# Binder edits against a bacterial ACT domain-containing protein

Target, a bacterial ACT domain-containing protein: MRDLAIHVTHRPGEIARVATALGRKDVNIKSIAGMGMNTQGIIRIIPDDIEAARSALQDANIRFEESELATALLENKAGELAEVASKLMNVNVNIHAIYVIGLDGELVEVAMAVDDIKKAKKALE

Starting binder: DDDDELDDDFSDIHKAIFRLFAALLQESEDGEFFVISPYEKGGKEKVVLSFVDPDDPDEFEFKELTEEEFLDLAAEYAEAEDEDDQ

The two are predicted to dock like this:
């Protein structure tokens, strides 16, 4: 599972440009994440088809960075995500984003953008 | 049913996701982190809204919305975008 990170300014048309580009290639998303900042932000998208998403953004001249995500299946109760985060901190892995990508009864599927995917996967097994 | 004026190959939920996301990003304060995730459950489309700070995962919150609840929420943000003035 991979995400695409796009640096944007706080202008309404920038998200619409990304959405239009993906729509022209019939790219659906599993998740979209963002963090607010005064004059700029980062949006992150998990597409259902990474090849199509790359092509769509490239054709629209939208710059992006791509990363592999670490995934985990957690019980839906307090403390479960904090425990995962602690495992990563213990091996000096930073988390850039956390996505909730599915709910199935008592289970929550999360995906995490991290600075060291190899260490993250090893710590989470 | 169909909305021919918005025929851009996205479902109504995906269009609403991008509209709400743009509104949230525009109005968010520094350090607010939000996630919108569509998924299918029991043959129906659902949306999960999540507010997660990677630096404070104890403050993890999420809410599951039906398609109708999510579309209503996105419409409220679209109306608020018209504040403008001065």
């Amino acid at each position: 599972m991979r995400d695409l990170a796009i640096h944007v300014t706080h202008r309404p048309g920038e998200i619409a440009r990304v959405a239009t580009a993906l729509g022209r290639k019939d790219v659906n998303i599993k998740s979209i994440a963002g963090m607010g900042m005064n004059t700029q932000g980062i949006i992150r998208i998990i597409p259902d088809d990474i090849e199509a998403a790359r092509s769509a953004l490239q054709d629209a001249n939208i710059r992006f960075e791509e990363s592999e995500l670490a995934t985990a299946l957690l019980e839906n109760k307090a403390g479960e995500l904090a425990e995962v985060a602690s495992k990563l901190m213990n091996v000096n892995v930073n988390i850039h984003a956390i996505y909730v990508i599915g709910l199935d009864g008592e289970l929550v599927e999360v995906a995490m953008a991290v600075d060291d995917i190899k260490k993250a996967k090893k710590a989470l097994e | 049913d169909d909305d021919d004026e918005l025929d851009d190959d996205f479902s109504d939920i995906h269009k609403a996701i991008f509209r709400l996301f743009a509104a949230l990003l525009q109005e968010s304060e520094d350090g607010e982190f939000f996630v919108i995730s569509p998924y299918e459950k029991g043959g129906k489309e659902k949306v999960v809204l999540s507010f997660v700070d990677p630096d404070d995962p104890d403050e993890f919150e999420f809410k599951e919305l039906t398609e109708e609840e999510f579309l209503d929420l996105a419409a409220e943000y679209a109306e608020a975008e018209d504040e403008d003035d001065q």

All structures and binding outcomes described here were computed, not measured.

## Trial 1

The starting binder, the initial baseline, received Phe21→Tyr/Glu29→Gln/Ile36→Val. Its helical Phe21 had rested against target Ile15, Ile32, Ala33, Gly34 and Ile43, its loop Glu29 had grazed target Gly36, and its strand Ile36 had paired backbones with target Ile32.

Predicted annotation: strongly affinity-reducing. The variant could not be placed reliably, and the baseline stood. A hydroxyl in a nonpolar pocket or a smaller strand side chain may have been costly.

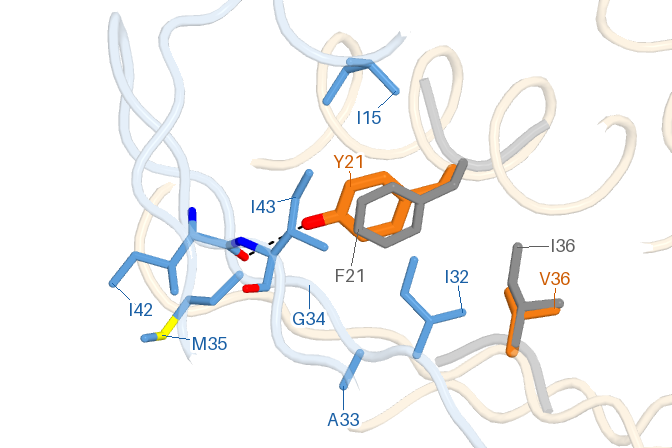
Phe21→Tyr/Ile36→Val near target Ile15, Ile32 and Ile43, with old side chains gray, new ones orange and target residues blue. The close-ups each come from a single predicted structure, whose polar contacts are dashed; the text counts only contacts that most of the models share.

## Trial 2

The edits were Ala22→Asp/Phe34→Gly/Phe62→His. Binder Ala22, in the helix, had touched target Ile15. In the binder's strands, Phe34 had paired with target Gly34, and Phe62 had contacted target Asn76, Leu103 and Val108.

The change was predicted to hurt binding severely and was discarded. No dependable complex emerged. Plausibly, aspartate put charge beside a hydrophobic surface, or glycine loosened the pairing strand.

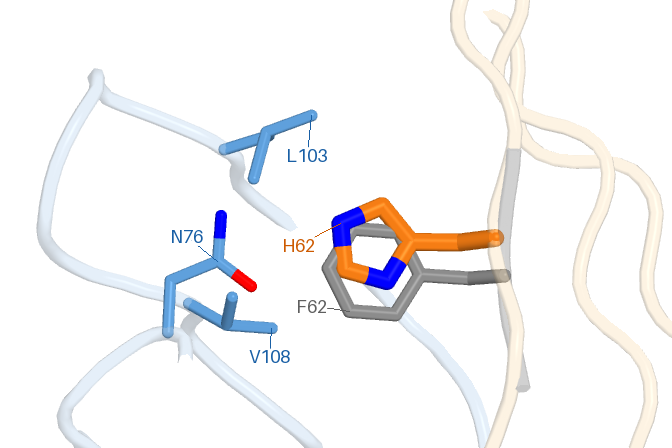
Phe62→His beside target Asn76, Leu103 and Val108.

## Trial 3

Asp9→Leu/Val35→Ile/Pro54→Asp altered two loops and the first strand. Binder Asp9 had skimmed target Gly23 and Asp26, binder Val35 had contacted target Ala33 and Tyr99, and binder Pro54 had met target Ile95.

Computationally, this binder compared unfavorably with the baseline, which was retained. Leu9 reached target Thr20, Gly23 and Arg24, Ile35 exchanged target Tyr99 for Ile98, and Asp54 made no lasting contact. The lost nonpolar packing may have outweighed the gains.

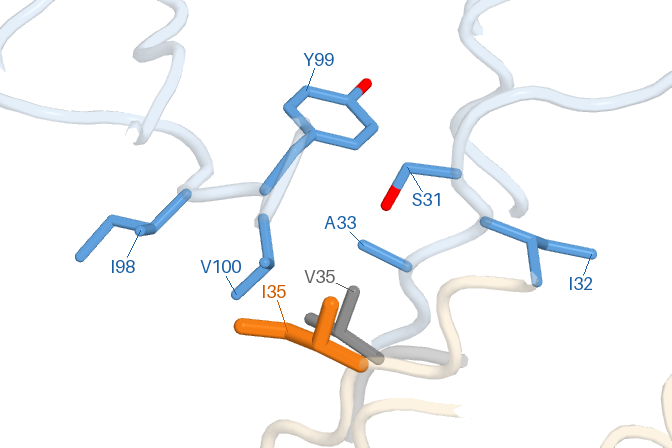
Val35→Ile among target Ala33, Ile98 and Tyr99.

## Trial 4

Before Phe10→Val/Ile36→Gln/Ser37→Leu, the binder's loop Phe10 had covered Ala19, Leu22 and Gly23 on a target helix. Its Ile36 had paired with target Ile32, and its Ser37 had hydrogen-bonded to target Ser31 and the Val100 backbone.

With these edits, modelled binding appeared greatly diminished, and they were dropped. The binder's placement was uncertain. Leucine cannot form serine's side-chain hydrogen bonds, a possible cause that was not separated from the other edits.

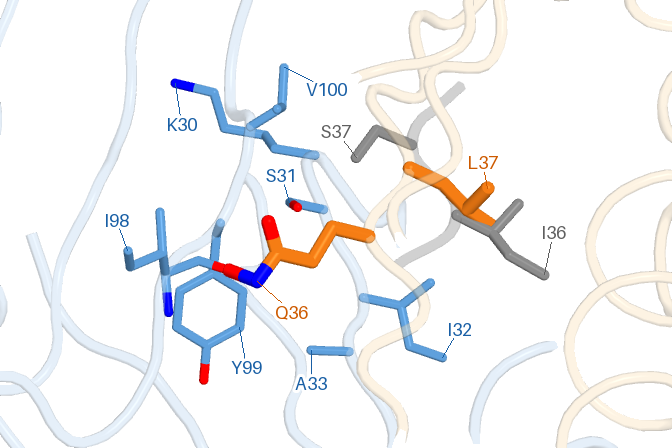
Ile36→Gln/Ser37→Leu near target Ser31, Ile32 and Val100.

## Trial 5

His14→Gln/Phe34→Val replaced a helix residue that had touched target Asn28 and a strand residue that had both lain against and paired with target Gly34.

Predicted annotation: affinity-enhancing. The variant became the baseline. Gln14 added a hydrogen bond to the target's Ile29 backbone, Val34 kept the strand pairing, and binder Leu25 shifted from target Ile15 to Gly34 and Met35. The new bond, valine's preference for strands, or both may have helped.

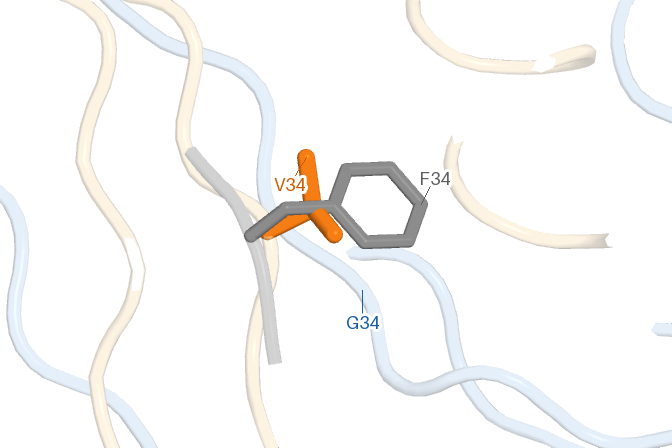
Phe34→Val opposite target Gly34.

## Trial 6

The edits were Asp9→Gln/Ser50→Glu. Binder Asp9 had touched target Gly23, near the like charge of target Asp26, while Ser50, in the binder's second strand, had brushed target Val100.

The change was predicted to hurt binding and was not kept. Glu50 contacted target Val100 and hydrogen-bonded to its backbone, but Gln9 disengaged and binder Tyr39 lost target Gly102. Partly burying a carboxylate may have cost more than the bond returned.

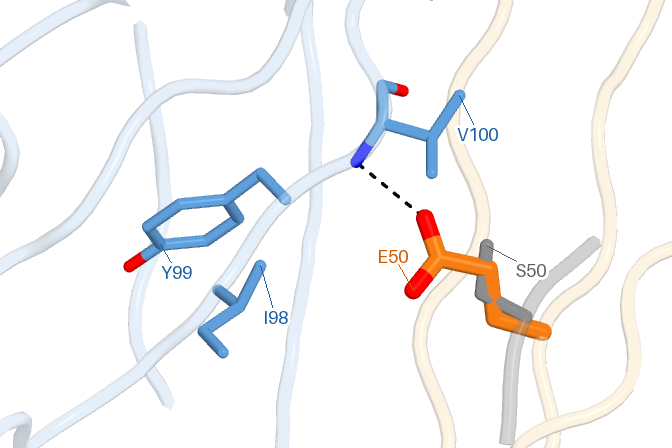
Ser50→Glu beside target Ile98, Tyr99 and Val100.

## Trial 7

Asp7→Ser/Phe10→Leu/Phe21→His followed. Binder Asp7 had lacked a stable contact, binder Phe10 had met target Leu22 and Gly23, and binder Phe21 had occupied the target pocket around Ile15, Ile32 and Ile43.

Computationally, the variant bound comparably to the baseline, which stayed. Ser7 touched target Thr20, and Leu10 met target Ala19 and Gly23. His21 retained packing only with target Ile32 but hydrogen-bonded to the target's Gly34 backbone, perhaps offsetting the lost hydrophobic contact.

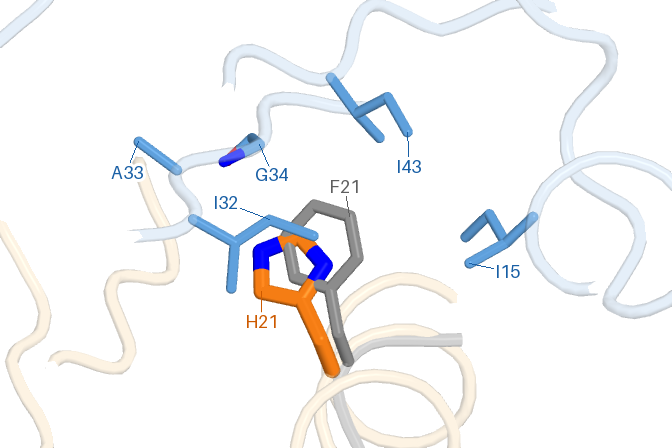
Phe21→His near target Ile15, Ile32 and Gly34.

## Trial 8

Ala22→Val/Tyr39→Arg changed a helix residue that had touched target Ile15 and a first-strand residue that had touched target Gly102.

In the presence of these edits, predicted binding appeared diminished, so neither was kept. Val22 added target Pro12, and Arg39 lay against target Leu103 and hydrogen-bonded to its backbone. These contacts did not explain the decline.

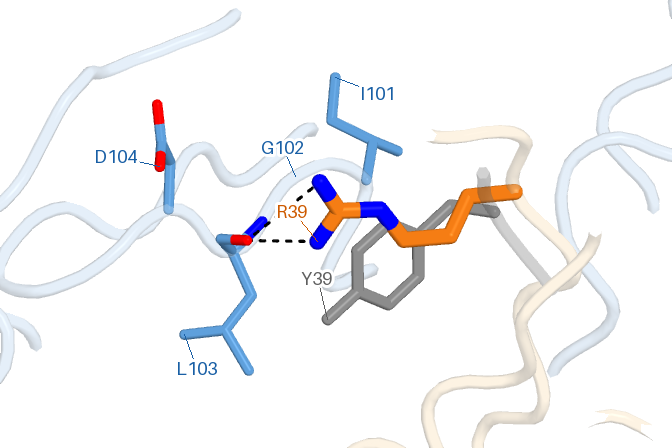
Tyr39→Arg beside target Gly102, Leu103 and Asp104.

## Trial 9

The edits were Phe10→Leu/Pro38→Leu/Pro57→Met. Binder Phe10 had contacted target Leu22 and Gly23, the strand's Pro38 had touched target Lys30, and the loop's Pro57 had grazed target Ala82.

Predicted annotation: affinity-enhancing. All three entered the baseline. Leu10 met target Ala19 and Gly23, Leu38 paired backbones with target Lys30, and Met57 spread over target Leu81, Ala82, Ala85 and Ile98. Replacing Pro38 supplied a backbone NH that probably extended the pairing, while flexible methionine likely suited the nonpolar patch.

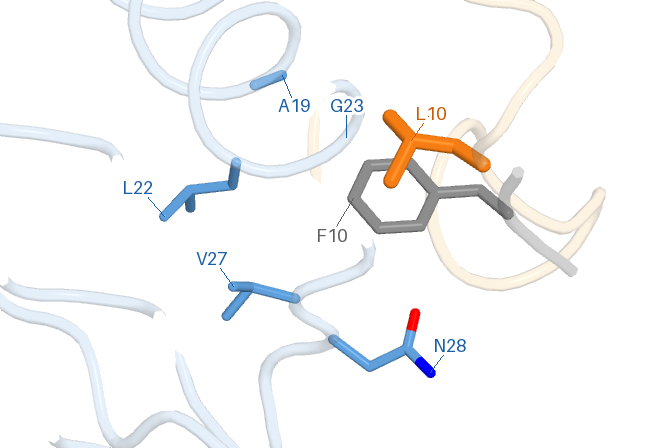
Phe10→Leu against target Ala19, Leu22 and Gly23.

## Trial 10

Before Phe18→Tyr/Phe21→His/Gly42→Asp, the binder's helical Phe18 had contacted target Ala19, Leu22, Ile29 and Ile32. Its Phe21 had filled the adjoining pocket, and its loop Gly42 had made no persistent contact.

The change was predicted to be neutral and was not adopted. Tyr18 exchanged target Leu22 for Ile15, His21 again bonded to target Gly34, and Asp42 stayed free. Keeping rings at both helix positions may have preserved enough packing.

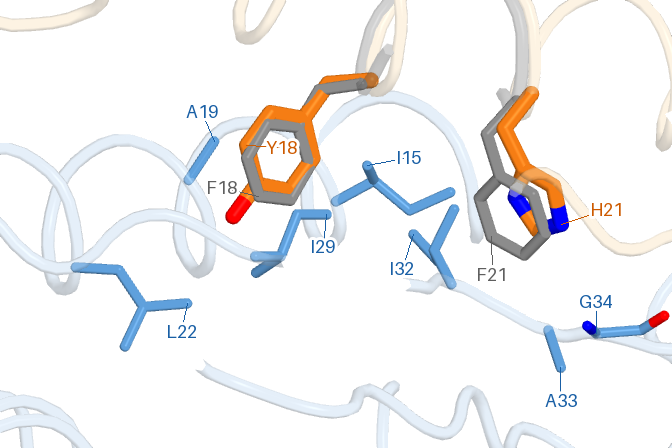
Phe18→Tyr/Phe21→His among target Ile15, Ala19, Ile32 and Gly34.

## Trial 11

The edits were Glu5→Asp/Phe21→Trp/Phe62→Ser. Binder Glu5 had been unengaged, binder Phe21 had sat in its pocket, and binder Phe62 had touched target Asn76 and Leu103.

Computationally, this binder bound about as well as the baseline and did not replace it. Asp5 stayed free, Trp21 preserved the pocket contacts, and Ser62 only skimmed the target. Binder Leu25 gained target Gly36 and Asn38. Either the ring at position 62 was dispensable or gains elsewhere masked its loss.

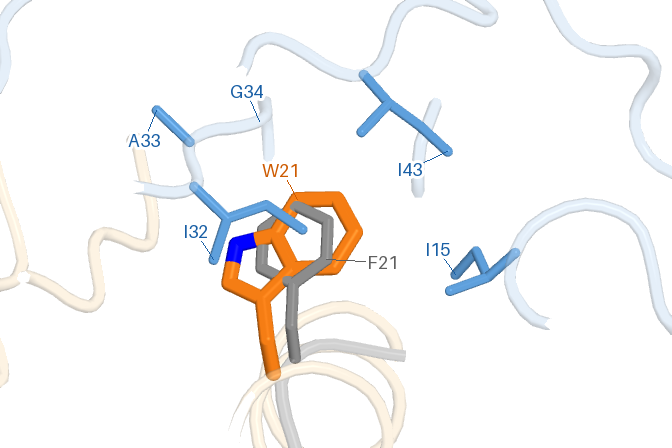
Phe21→Trp among target Ile15, Ile32 and Ile43.

## Trial 12

Phe21→Ile/Glu29→Met replaced the ring that had spanned target Ile15, Ile32, Ala33, Gly34 and Ile43, along with a loop residue that had brushed target Gly36 and Met37.

With these edits, modelled binding appeared sharply diminished, and the baseline stood. Ile21 reached only target Ile32, Met29 remained marginal, and binder Leu38 and Tyr39 lost some packing. A β-branched side chain probably offered neither a ring's reach nor histidine's compensating hydrogen bond.

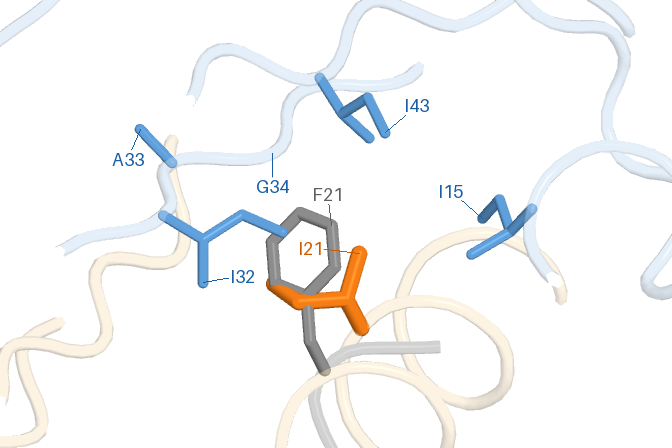
Phe21→Ile near target Ile15, Ile32 and Ile43.

## Trial 13

Before Gln14→Thr/Phe33→Tyr, binder Gln14 had touched target Asn28 and bonded to the target's Ile29 backbone. Phe33, in the binder's first strand, had contacted target Gly34, Met35, His96 and Ala97.

Predicted annotation: affinity-reducing. Both edits were dropped. Thr14 hydrogen-bonded to target Asn28 instead of Ile29, and Tyr33 traded packing against target His96 and Ala97 for a bond to the His96 backbone. Threonine's shorter reach and poorer fit to helices may have contributed.

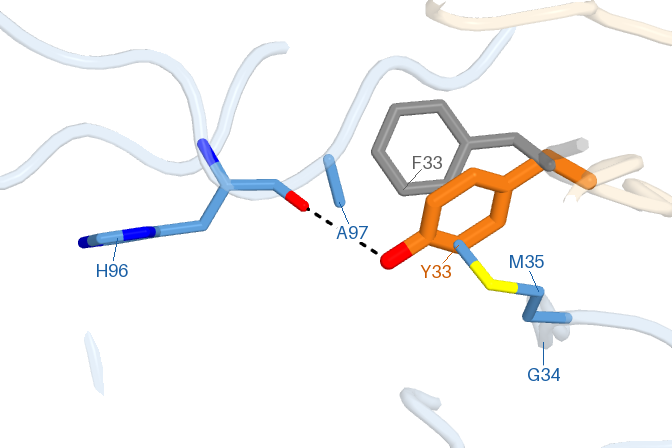
Phe33→Tyr beside target Met35, His96 and Ala97.

## Trial 14

Ile36→Tyr/Phe62→His altered two strand residues. The first had paired with target Ile32, and the second had contacted target Asn76 and Leu103.

The change was predicted to hurt binding greatly and was discarded. Tyr36 kept the pairing, adding packing with target Ile32 and a backbone hydrogen bond to target Ser31, while His62 largely disengaged. The contacts explained little, since serine at position 62 had been tolerated. Bulky tyrosine may have strained the binder's fold.

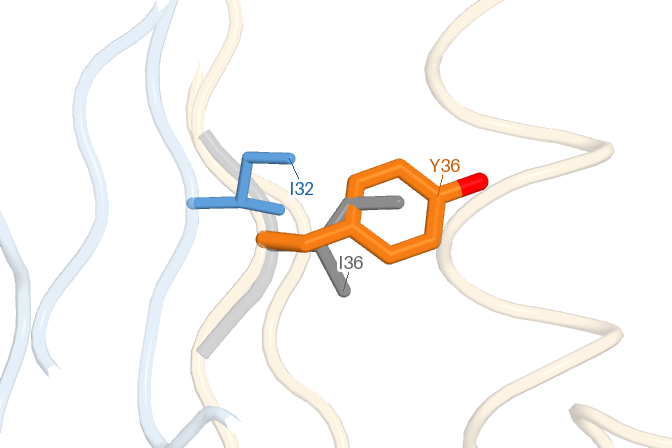
Ile36→Tyr opposite target Ile32.

## Trial 15

The edits were Leu10→Ile/Glu29→Trp/Tyr39→Phe. Binder Leu10 had touched target Ala19 and Gly23, binder Glu29 had grazed target Gly36 and Met37, and binder Tyr39 had met target Gly102 and Leu103.

Computationally, the variant bound less favorably than the baseline and was set aside. Ile10 lost target Ala19, and Phe39 kept its contacts. Trp29 lay across target Thr9, His10, Gly36, Gln40 and Gly41 and bonded to the target's Asn38 backbone. That largely polar surface may have rewarded an indole poorly.

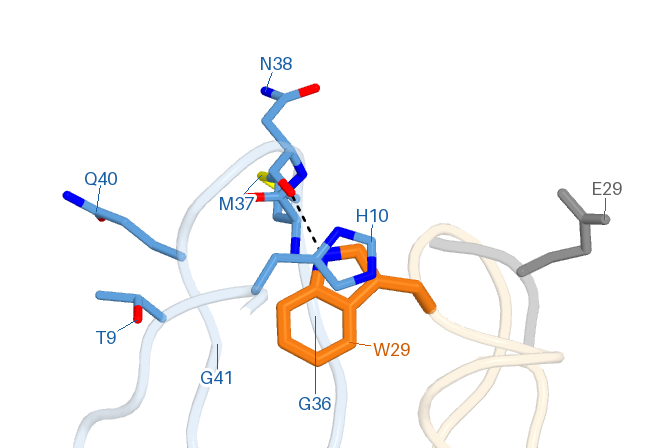
Glu29→Trp near target Thr9, His10 and Asn38, with the old binder superimposed on the new pose.

## Trial 16

Before Ile17→Met/Phe21→His/Pro54→Met, the binder's helical Ile17 had scarcely reached target Ile29 and Ile32. Its Phe21 had occupied the pocket, and its loop Pro54 had held no stable contact.

In the presence of these edits, predicted binding appeared enhanced, giving a new baseline. Met17 settled against target Ile29, Ser31 and Ile32, and Met54 against target Met35 and Ile98. His21 touched target Ile32 and Ala33 and bonded to the Gly34 backbone. Because His21 had previously accompanied neutral outcomes, the methionines' longer reach seemed the likelier cause.

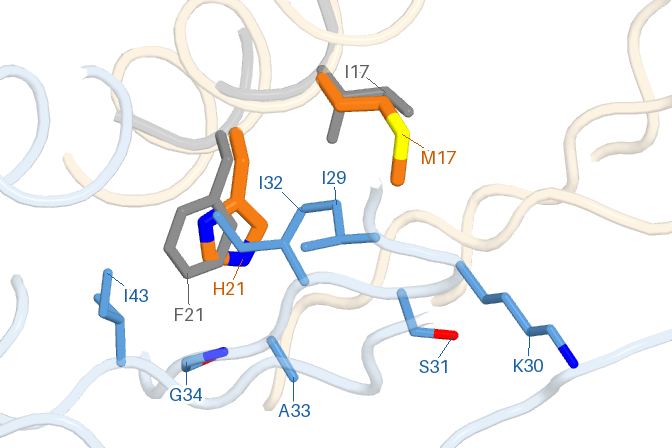
Ile17→Met/Phe21→His along target Ile29, Ser31, Ile32 and Gly34.

## Trial 17

The edits were Met17→Gln/Phe33→Asn/Val35→Tyr. Binder Met17 had contacted target Ile29, Ser31 and Ile32; binder Phe33 had covered target Ala33 to Met35, Ala97 and Ile98; and binder Val35 had met target Ala33 and Tyr99.

Predicted annotation: strongly affinity-reducing. The baseline was retained. Gln17 kept only target Ile32, and Asn33 only target Met35. Tyr35 left target Tyr99 for Ile98, and binder Gln14 lost its hold on target Asn28 and Ile29. Polarity at position 17 or crowding at 35 may have unsettled the interface.

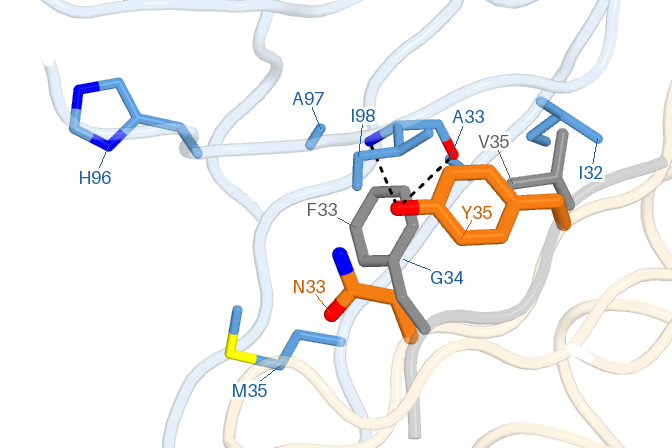
Phe33→Asn/Val35→Tyr near target Ala33, Met35 and Ile98.

## Trial 18

Phe33→Asn/Tyr39→Phe/Phe60→His replaced three aromatic strand residues. Binder Phe33 had bridged the target strands around Met35 and Ile98, binder Tyr39 had touched target Gly102 and Leu103, and binder Phe60 had met target Leu81.

The change was predicted to help binding and entered the baseline. Asn33 hydrogen-bonded to the backbones of target Gly34 and Ile98, and Phe39 kept its contacts. His60 only brushed target Leu81, which binder Val52 now contacted. The asparagine bridge plausibly helped; its absence in trial 17 suggested that it depended on its surroundings, perhaps binder Val35.

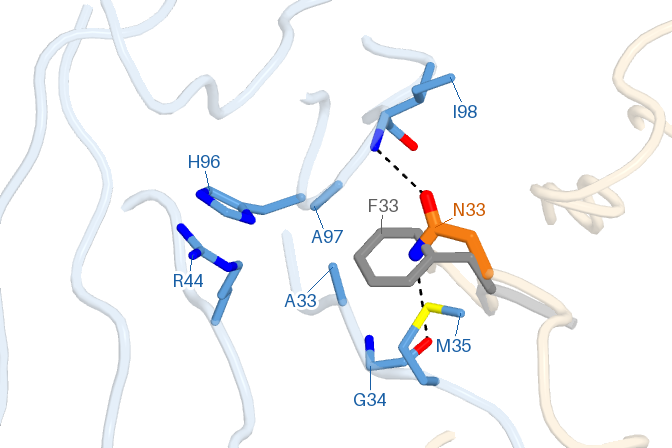
Phe33→Asn among target Gly34, Met35 and Ile98.

## Trial 19

Glu5→Met/Asp30→Glu changed two loop residues. The first had made no lasting contact, and the second had skimmed target Gly36, Met37 and Thr39.

Computationally, this binder bound comparably to the baseline, which was kept. Met5 grazed target Gly13, Ala16 and Thr20, and Glu30 rested against target Met37 and Thr39. These peripheral contacts probably buried too little surface to matter.

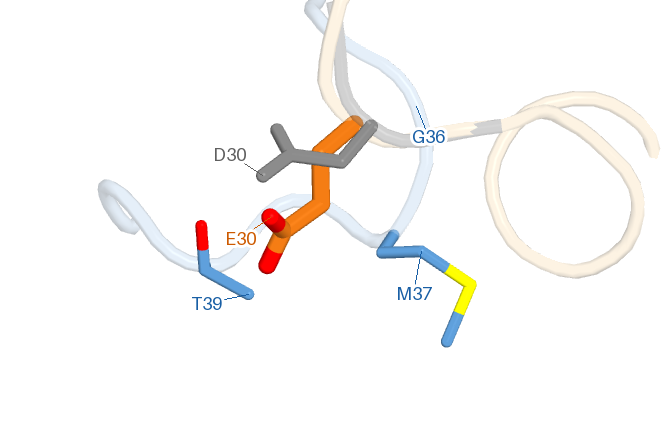
Asp30→Glu beside target Gly36, Met37 and Thr39.

## Final design and target preferences

The best design came from trial 18 and carried the edits of trials 5, 9, 16 and 18. Its predicted binding was far better than that of the starting binder, and its interface was modelled with confidence.

Final binder: DDDDELDDDLSDIQKAMFRLHAALLQESEDGENVVISLFEKGGKEKVVLSFVDMDDMDEHEFKELTEEEFLDLAAEYAEAEDEDDQ

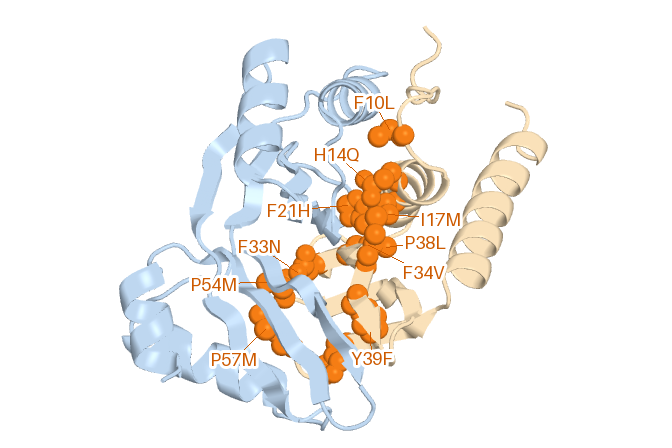
The final complex, with the target pale blue, the binder pale orange and side chains differing from the start as orange spheres.

The predictions favored a binder strand whose positions 32, 34, 36 and 38 paired with the backbones of target Gly36, Gly34, Ile32 and Lys30, with leucine rather than proline at 38. Along this strand, the best design held β-branched residues at 34 to 36, flanked by small hydrogen-bonding side chains: Asn33 for target Gly34 and Ile98, and Ser37 for target Ser31 and Val100.

In the binder's helix, they favored Gln14 reaching the target's Ile29 backbone, Met17 and an aromatic residue at 18 over target Ile29 and Ile32, and phenylalanine, tryptophan or histidine at 21. Flexible nonpolar side chains at binder positions 54 and 57 suited the target patch around Met35, Leu81 and Ile98, while rings at 39 and 62 covered target Leu103.

The predictions disfavored variants that replaced binder Ala22, Val35, Ile36 or Ser37, put isoleucine or tyrosine at 21, or placed acidic residues at 50 or 54 near nonpolar target surface. Because edits always came in groups, these preferences remained inferences. Extra contacts alone were not enough: the favored designs added hydrogen bonds to the target's backbone and nonpolar packing while preserving the strand pairing.